# A nanobody on the helical face of a Complex 1 LYR protein

The nanobody covered a largely helical surface, where lysines and arginines lay among aliphatic and aromatic side chains. This surface belonged to the target, a Complex 1 LYR protein domain-containing protein from Neoptera.

Target sequence: MPAPGKLQVLTLYKALLREASKFPAYNFRMYGLRRVRDGFKINKSITDEAKIIEKYEEGIKSLDIIKRQVVISSLFRTDTLVIEKMQ

Starting nanobody: QVQLQESGGGLVQAGGSLRLSCAASGTIYDDDLMGWYRQAPGKERELVASIIFEDNINYADSVKGRFTISRDNAKNTVYLQMNSLKPEDTAVYYCAVERLIPLSDDDEYYYWGQGTQVTVSS

Folding the sequences together gives this model.
């Protein structure tokens, strides 16, 4: 499968930020936003296409997990976020 | 690159109102975390209010219900409406942008204004 382009990767990071911003607890929300920022900082220098594909697919899975955790967090105010398991 | 210019500070009596503005000289994205911070003499700088994606807003407990943050993307400007001002609100107010996805090598993660003085007399 071809490596995602720069625009696709940026769109994914923006989607991750938008979902993380939905956490109702401020500390979770800020932690989530900054973990996404840190992931971008680390991964933006990756040039190996196979590694880019791997990180992109991990990001897609993380986006889906974050969406579910936002729903759960709104119901139960959980202290643990999936974005703590992201790099 | 982003440069930030605060305006709207001044001297006001307790109970009064002020509106702070922060004009940005570069592009501000909806995924930028924008905020107002304040620092009173001898105290650490503290968050007053922040906004991301136009609808994700946070306020410090001490200003909740009295202050309102907003942004106007067409004017590249963020505002802080301050009502029911108290002497405890006296501080230098700083506008800040945290860029969560810096797109160019010239981008930084944080941009700060120079601050505007707000003084609330009793």
């Amino acid at each position: 499968m071809p490596a995602p382009g720069k625009l696709q990767v940026l769109t994914l990071y923006k989607a991750l930020l938008r979902e993380a911003s939905k956490f109702p607890a401020y500390n979770f929300r800020m932690y989530g936003l900054r973990r996404v920022r840190d992931g971008f900082k680390i991964n933006k220098s990756i040039t190996d296409e196979a590694k880019i594909i791997e990180k992109y697919e991990e990001g897609i899975k993380s986006l889906d997990i974050i969406k579910r955790q936002v729903v759960i967090s709104s119901l139960f105010r959980t202290d643990t976020l999936v974005i703590e398991k992201m790099q | 690159q982003v440069q930030l210019q605060e305006s709207g500070g001044g001297l006001v009596q307790a109970g009064g109102s002020l509106r702070l503005s922060c004009a940005a000289s570069g592009t501000i994205y909806d995924d930028d975390l924008m905020g107002w911070y304040r620092q009173a003499p001898g105290k650490e700088r503290e968050l007053v209010a922040s906004i991301i994606f136009e609808d994700n807003i946070n306020y410090a407990d001490s200003v909740k219900g009295r202050f309102t943050i907003s942004r106007d993307n067409a004017k590249n400007t963020v505002y802080l409406q301050m009502n029911s001002l108290k002497p405890e609100d006296t501080a230098v107010y700083y506008c800040a942008v945290e860029r969560l996805i810096p797109l160019s090598d010239d981008d930084e993660y944080y941009y700060w204004g120079q601050g505007t003085q707000v003084t609330v007399s009793s």

Numbering runs sequentially along each chain, without an antibody scheme. All structures and effects on binding were computed estimates, not measurements. Each mutant was made from the best design so far, and its edits were kept only if predicted binding improved.

## S50P, F53Q, N58T and L100I

This mutant's predicted binding fell far below the starting design's. Binder Phe53 had rested against target Leu17, Arg18 and Ser21, and binder Leu100 against target Leu17, Leu33 and Arg37. Target Tyr26 had met binder Asn58 and grazed Ser50. The mutant could not be placed reliably, and no single edit could be blamed.

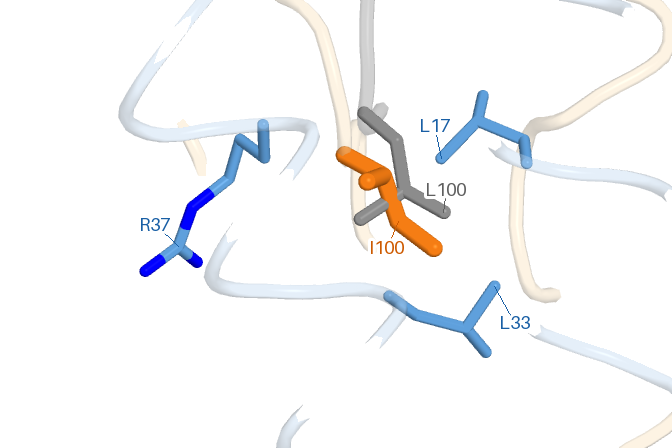
L100I laid onto the earlier pose, with the old side chain gray, the new one orange and target Leu17, Leu33 and Arg37 blue. These views use one predicted model apiece and draw its polar contacts as dashes; the description keeps to bonds found in a majority of the models.

## D30W

The D30W mutant's predicted affinity decreased sharply. Asp30, in the binder's CDR1, had formed salt bridges with target Lys14 and Arg18. Tryptophan removed the charge and added a bulky ring, either of which might have explained why no convincing complex emerged.

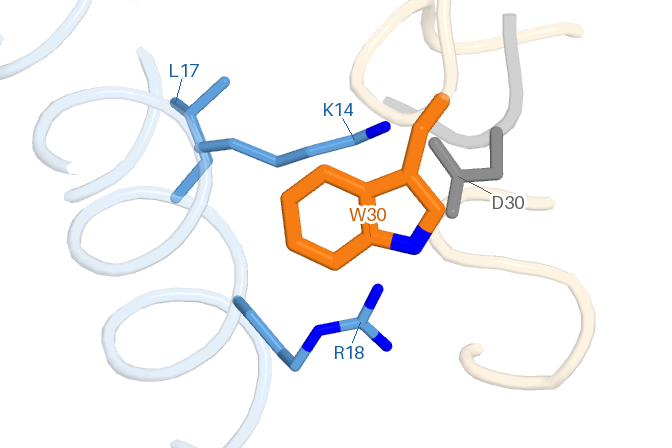
D30W laid onto the earlier pose, near target Lys14, Leu17 and Arg18.

## D30E

According to the prediction, D30E made the binder about as good at holding the target as before. Glutamate preserved the salt bridges to target Lys14 and Arg18, whose flexible side chains presumably accommodated its extra methylene. The edit was not kept.

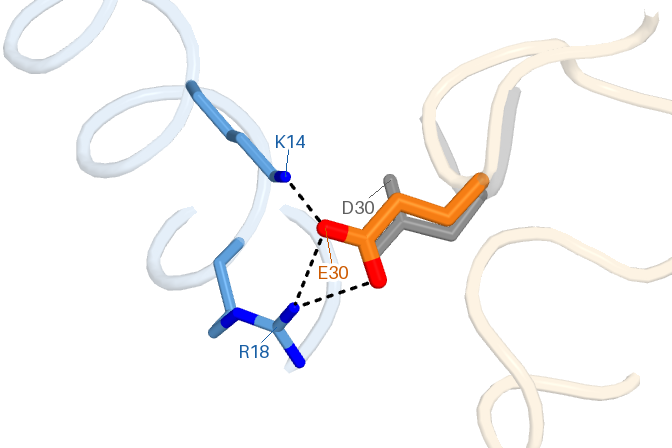
D30E beside target Lys14 and Arg18.

## N56F and L100T

This pair weakened predicted affinity. Phenylalanine could not reproduce binder Asn56's hydrogen bond to target Ser21, while threonine offered less nonpolar surface where binder Leu100 had met target Leu17 and Leu33. Either could have mattered, and the mutant's placement was uncertain.

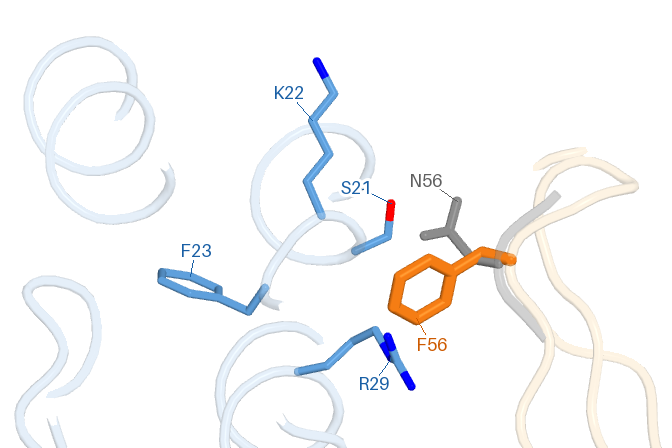
N56F overlaid on the earlier pose, near target Ser21, Lys22, Phe23 and Arg29.

## L100W, L103G, Y109L and Y110W

When these edits were applied, computed binding went down steeply. Besides enlarging binder Leu100, they replaced three other CDR3 contacts: Leu103 with target Leu10, Tyr109 with target Arg37 and Lys41, and Tyr110's hydrogen bond to target Arg37. No dependable structure showed what the replacements did.

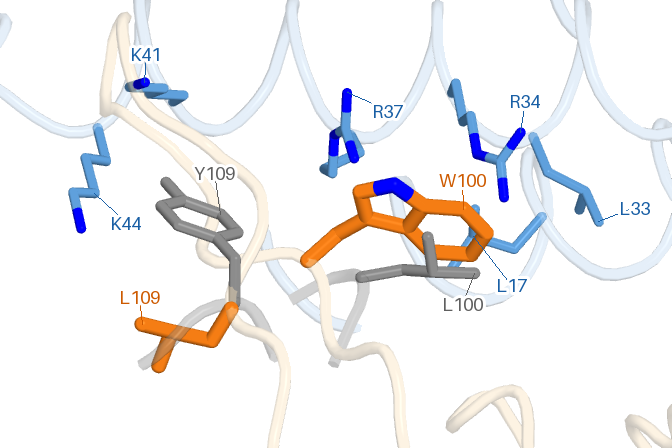
L100W and Y109L on the earlier pose, near target Leu17, Leu33, Arg37 and Lys41.

## I52V, F53S, L103V and Y109L

Relative to the best design so far, this set was predicted to be highly detrimental. Every edit shrank a contacting side chain, including binder Ile52, which had leaned on target Leu33. Lost packing was a plausible cause, though the mutant's binding geometry remained unresolved.

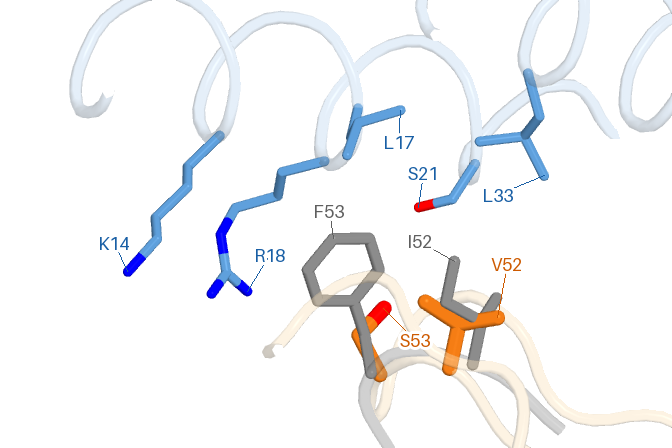
F53S and I52V with target Leu17, Arg18, Ser21 and Leu33.

## L100E

The L100E mutant greatly underperformed the best design so far in modelled binding and had no trustworthy pose. Binder Leu100 had sat among target Leu17, Leu33 and Arg37. Burying a carboxylate there probably cost more in lost hydration than the nearby arginine could repay.

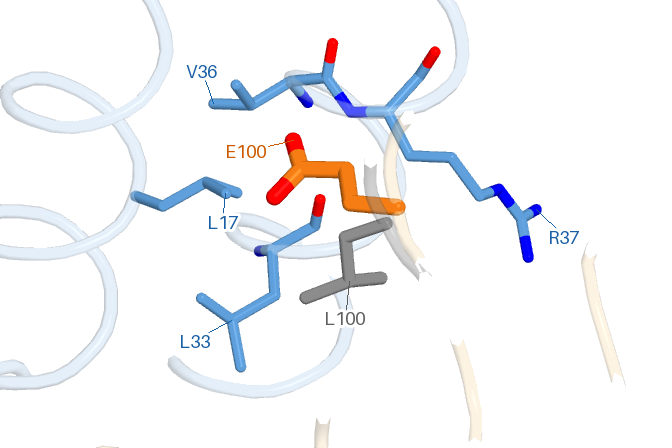
L100E laid onto the earlier pose, among target Leu17, Leu33, Val36 and Arg37.

## F53Q and N56Y

This mutant's predicted affinity decreased, and its position on the target was unclear. Both edits lay in the binder's CDR2, facing target Ser21. A new ring at position 56 apparently did not make up for losing Phe53's packing and Asn56's small polar side chain.

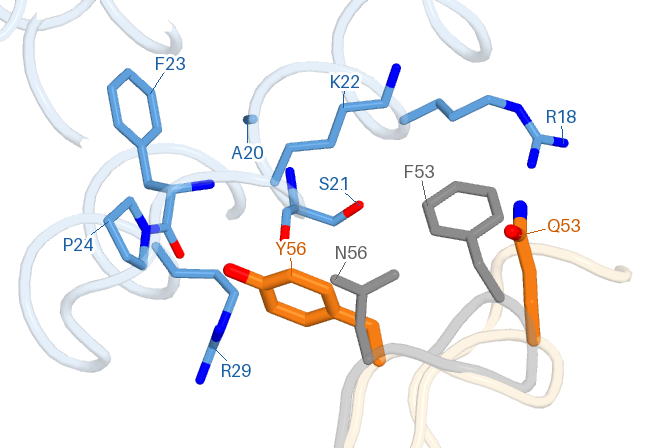
N56Y and F53Q on the earlier pose, near target Arg18, Ser21, Lys22 and Arg29.

## D30A

In the prediction, D30A left the binder's hold roughly unchanged. Alanine gave up both salt bridges to target Lys14 and Arg18 and made no lasting contact. Those bridges thus seemed dispensable, suggesting that tryptophan's bulk had been the earlier problem. The binder retained Asp30.

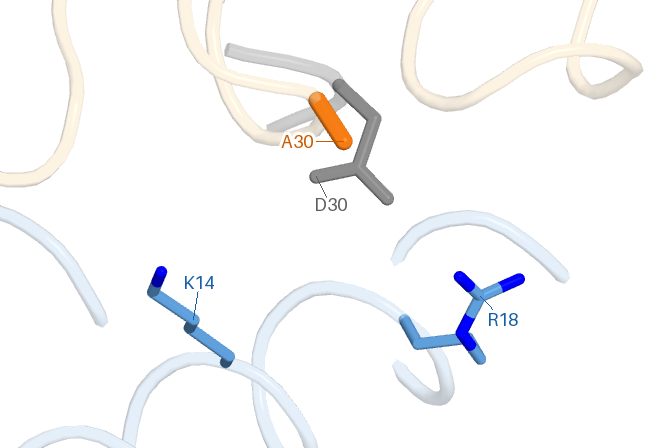
D30A beside target Lys14 and Arg18.

## L100K

L100K severely weakened computed affinity and left no credible complex. Lysine brought a positive charge to where leucine had touched target Leu17, Leu33 and Arg37. Since both charges had fared badly, loss of nonpolar packing was a likelier explanation than repulsion alone.

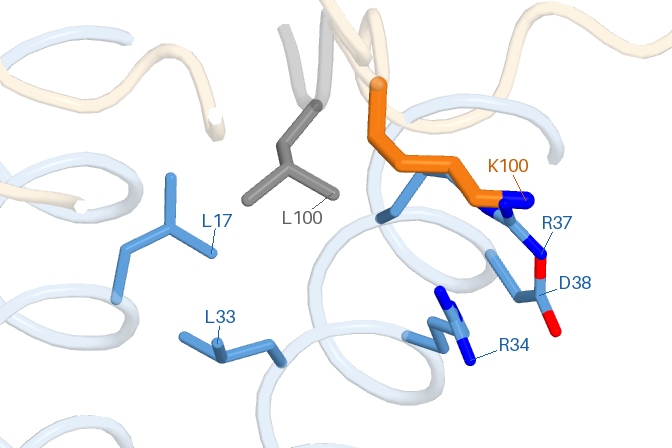
L100K on the earlier pose, near target Leu17, Leu33, Arg34 and Arg37.

## I101A

With I101A applied, predicted binding went up, and the mutant became the best design so far. Binder Ile101, in CDR3, had nestled against target Tyr13, Leu17 and Phe40, whereas alanine made no persistent contact.

The pose shifted. Binder Asp55 replaced Asp30 as the salt-bridge partner of target Arg18, binder Tyr37 hydrogen-bonded to target Tyr26, and binder Asn58 to the backbone of target Ser21. Binder Asp31 and Ile52 lost their packing against target Leu17 and Leu33, respectively. The smaller side chain may have let the nanobody settle more favorably.

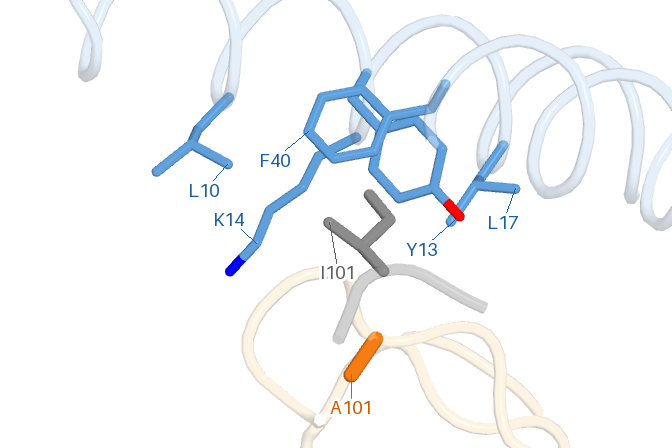
I101A with target Tyr13, Leu17 and Phe40.

## D31G, L33R, N56D and P102Y

This set was predicted to be very damaging to binding. It placed charges where binder Leu33 had touched target Met30 and where binder Asn56 had hydrogen-bonded to target Arg18 and Ser21. It also removed binder Pro102, which had fitted against target Leu10, Tyr13 and Phe40, and the lightly engaged Asp31. Without a reliable pose, the cause stayed open.

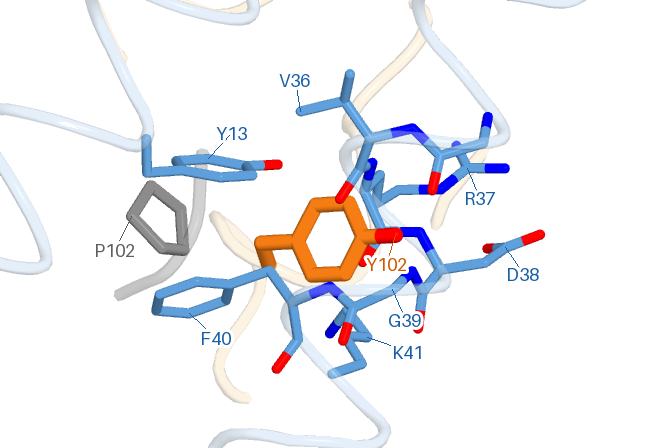
P102Y on the earlier pose, near target Tyr13, Arg37, Phe40 and Lys41.

## N56R

The N56R mutant underperformed the best design so far in computed binding. Arginine lay along target Ser21 and Lys22 and hydrogen-bonded to the Ser21 backbone, but lost asparagine's bonds to target Arg18. Elsewhere some contacts formed and others broke, including binder Tyr37's bond to target Tyr26. A long cation probably suited this basic patch poorly.

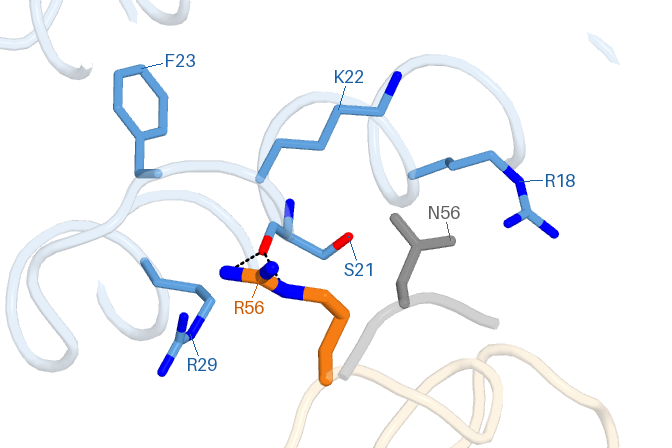
N56R with target Arg18, Ser21 and Lys22.

## N56T and Y110E

This mutant's predicted affinity increased, and both edits were carried forward. Binder Tyr110 had by then only brushed target Arg34 and Arg37, whereas glutamate formed a salt bridge with Arg34. Binder Thr56 rested on target Ser21 without asparagine's hydrogen bonds. Meanwhile binder Glu98 gained contact with target Met30, and binder Asp30 lost its bridge to target Lys14. The new charge pair was a plausible source of the gain, but neither edit was tested alone.

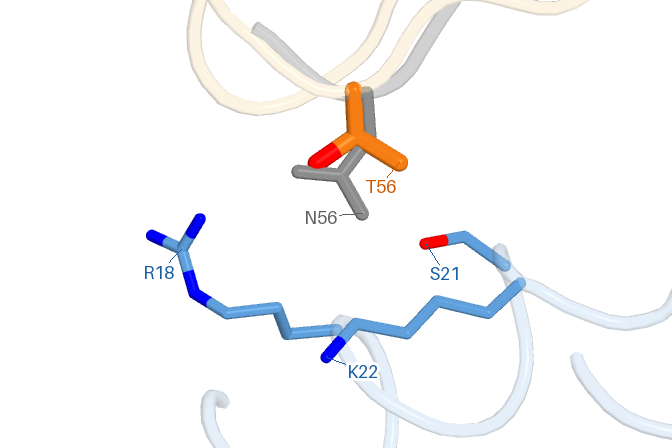
N56T beside target Arg18, Ser21 and Lys22.

## F53A and T56R

According to the prediction, these edits made the binder much worse at holding the target, with no well-defined pose. Alanine removed the ring that had covered target Lys14, Leu17 and Arg18, while arginine returned to the position facing target Ser21, where it had already been unfavorable. Both may have contributed.

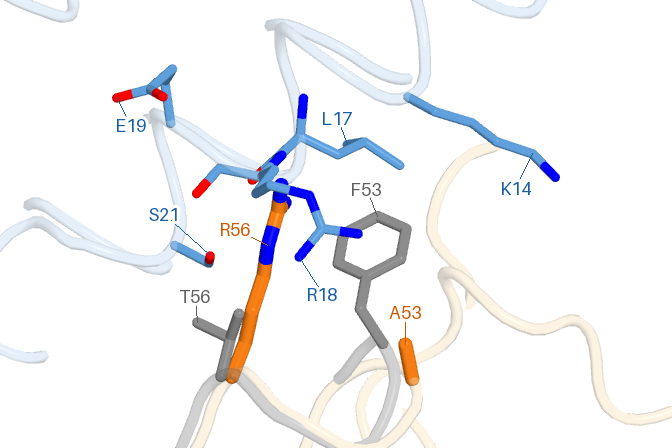
T56R and F53A on the earlier pose, near target Lys14, Leu17, Arg18 and Ser21.

## F53E, E98M, R99Q and L100V

These edits greatly weakened modelled affinity. They replaced binder Phe53's ring with a charge, removed the Glu98 carboxylate that had paired with target Arg34 and Arg37, and shortened binder Leu100 beside target Leu33. Binder Arg99 had made a backbone hydrogen bond to target Arg37. The complex was too uncertain to separate these effects.

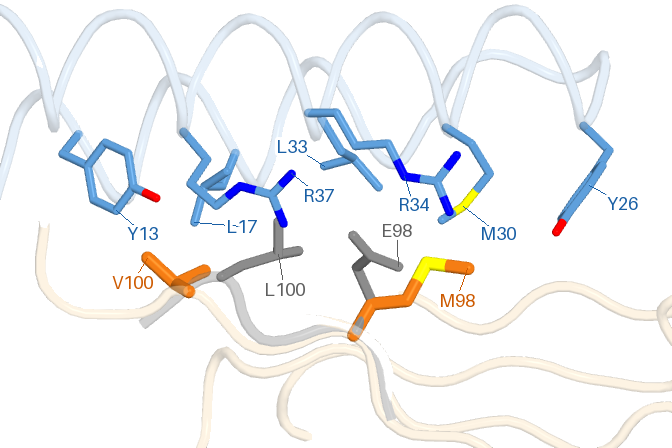
L100V and E98M on the earlier pose, near target Met30, Leu33, Arg34 and Arg37.

## D55S, T56A, L100Y and S104A

With these edits, predicted binding dropped steeply. Binder Asp55 had paired with target Arg18, Thr56 had touched target Ser21, and Ser104 had made a backbone hydrogen bond to target Lys41. The lost charge or crowding by binder Tyr100 might have been responsible, but no secure pose confirmed either.

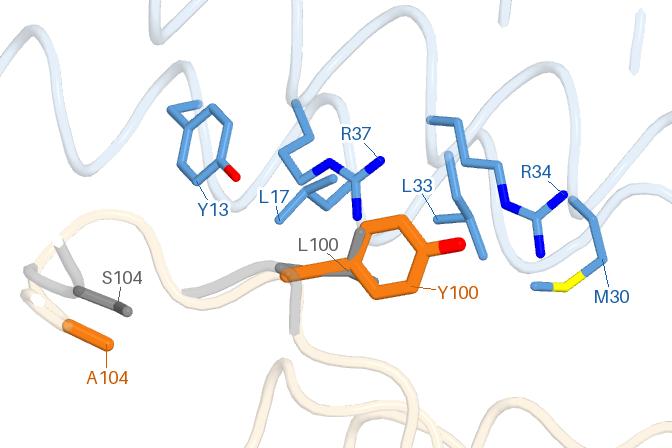
L100Y and S104A with target Tyr13, Leu17, Leu33 and Arg37.

## M34V, T56S, E98M and A101L

Relative to the best design so far, this set was predicted to benefit binding, and it was kept. Binder Ser56 hydrogen-bonded to target Ser21, and binder Leu101 reached target Tyr13, Leu17 and Phe40, perhaps fitting better than the original beta-branched isoleucine. Binder Met98 gave up glutamate's salt bridges but still lay against target Met30 and Arg34. Binder position 34 made no stable contact before or after.

Elsewhere, binder Asp30 regained target Lys14 and binder Pro102 engaged target Lys41 and Lys44, while hydrogen bonds to target Tyr13, Tyr26 and Arg37 disappeared. No single edit could be credited.

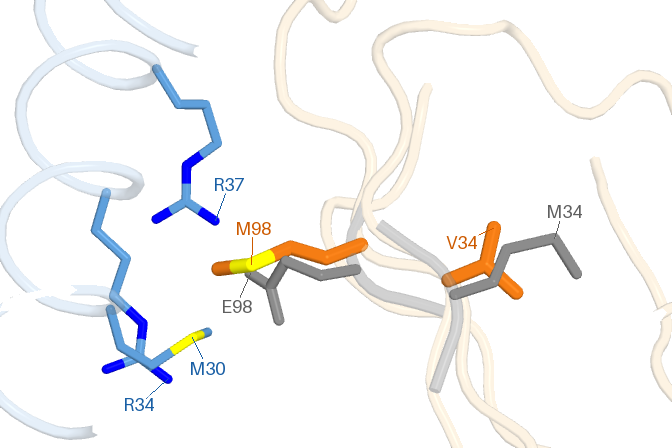
E98M and M34V with target Met30, Arg34 and Arg37.

## What the target wanted

The last mutant was the best overall, with predicted binding far above the start and a confidently modelled interface. Its net edits were M34V, N56S, E98M, I101L and Y110E.

Final nanobody: QVQLQESGGGLVQAGGSLRLSCAASGTIYDDDLVGWYRQAPGKERELVASIIFEDSINYADSVKGRFTISRDNAKNTVYLQMNSLKPEDTAVYYCAVMRLLPLSDDDEYEYWGQGTQVTVSS

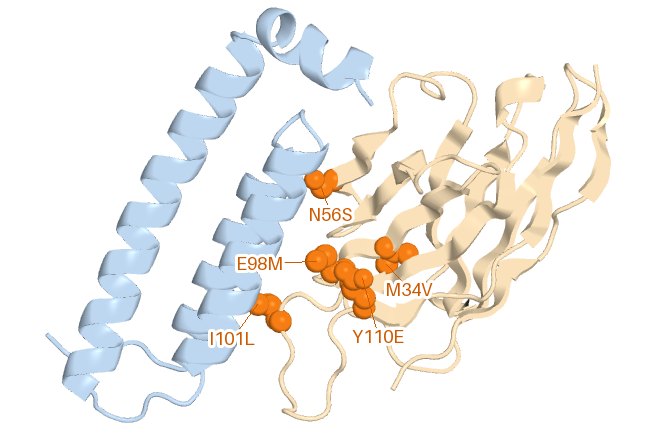
The final complex, with the target pale blue, the binder pale orange and side chains that differ from the start as orange spheres.

The predictions favored a nonpolar core around target Leu17: an aromatic ring at binder position 53, leucine at 100 reaching target Leu33, and Leu101, Pro102 and Leu103 covering target Phe40. Every mutant that altered binder Phe53 or Leu100 fared worse, although only the charged replacements at 100 were tested alone. Position 101 seemed sensitive to shape, since alanine had outperformed isoleucine.

Around that core, the favored designs met the target's basic residues with acids, notably binder Asp55 near target Arg18 and binder Glu110, which paired with target Arg34 when introduced. They also kept a small polar side chain at 56 for target Ser21. Not every salt bridge was needed, as alanine at 30 and methionine at 98 suggested. The predictions argued most directly against charge at binder position 100, tryptophan at 30 and arginine at 56.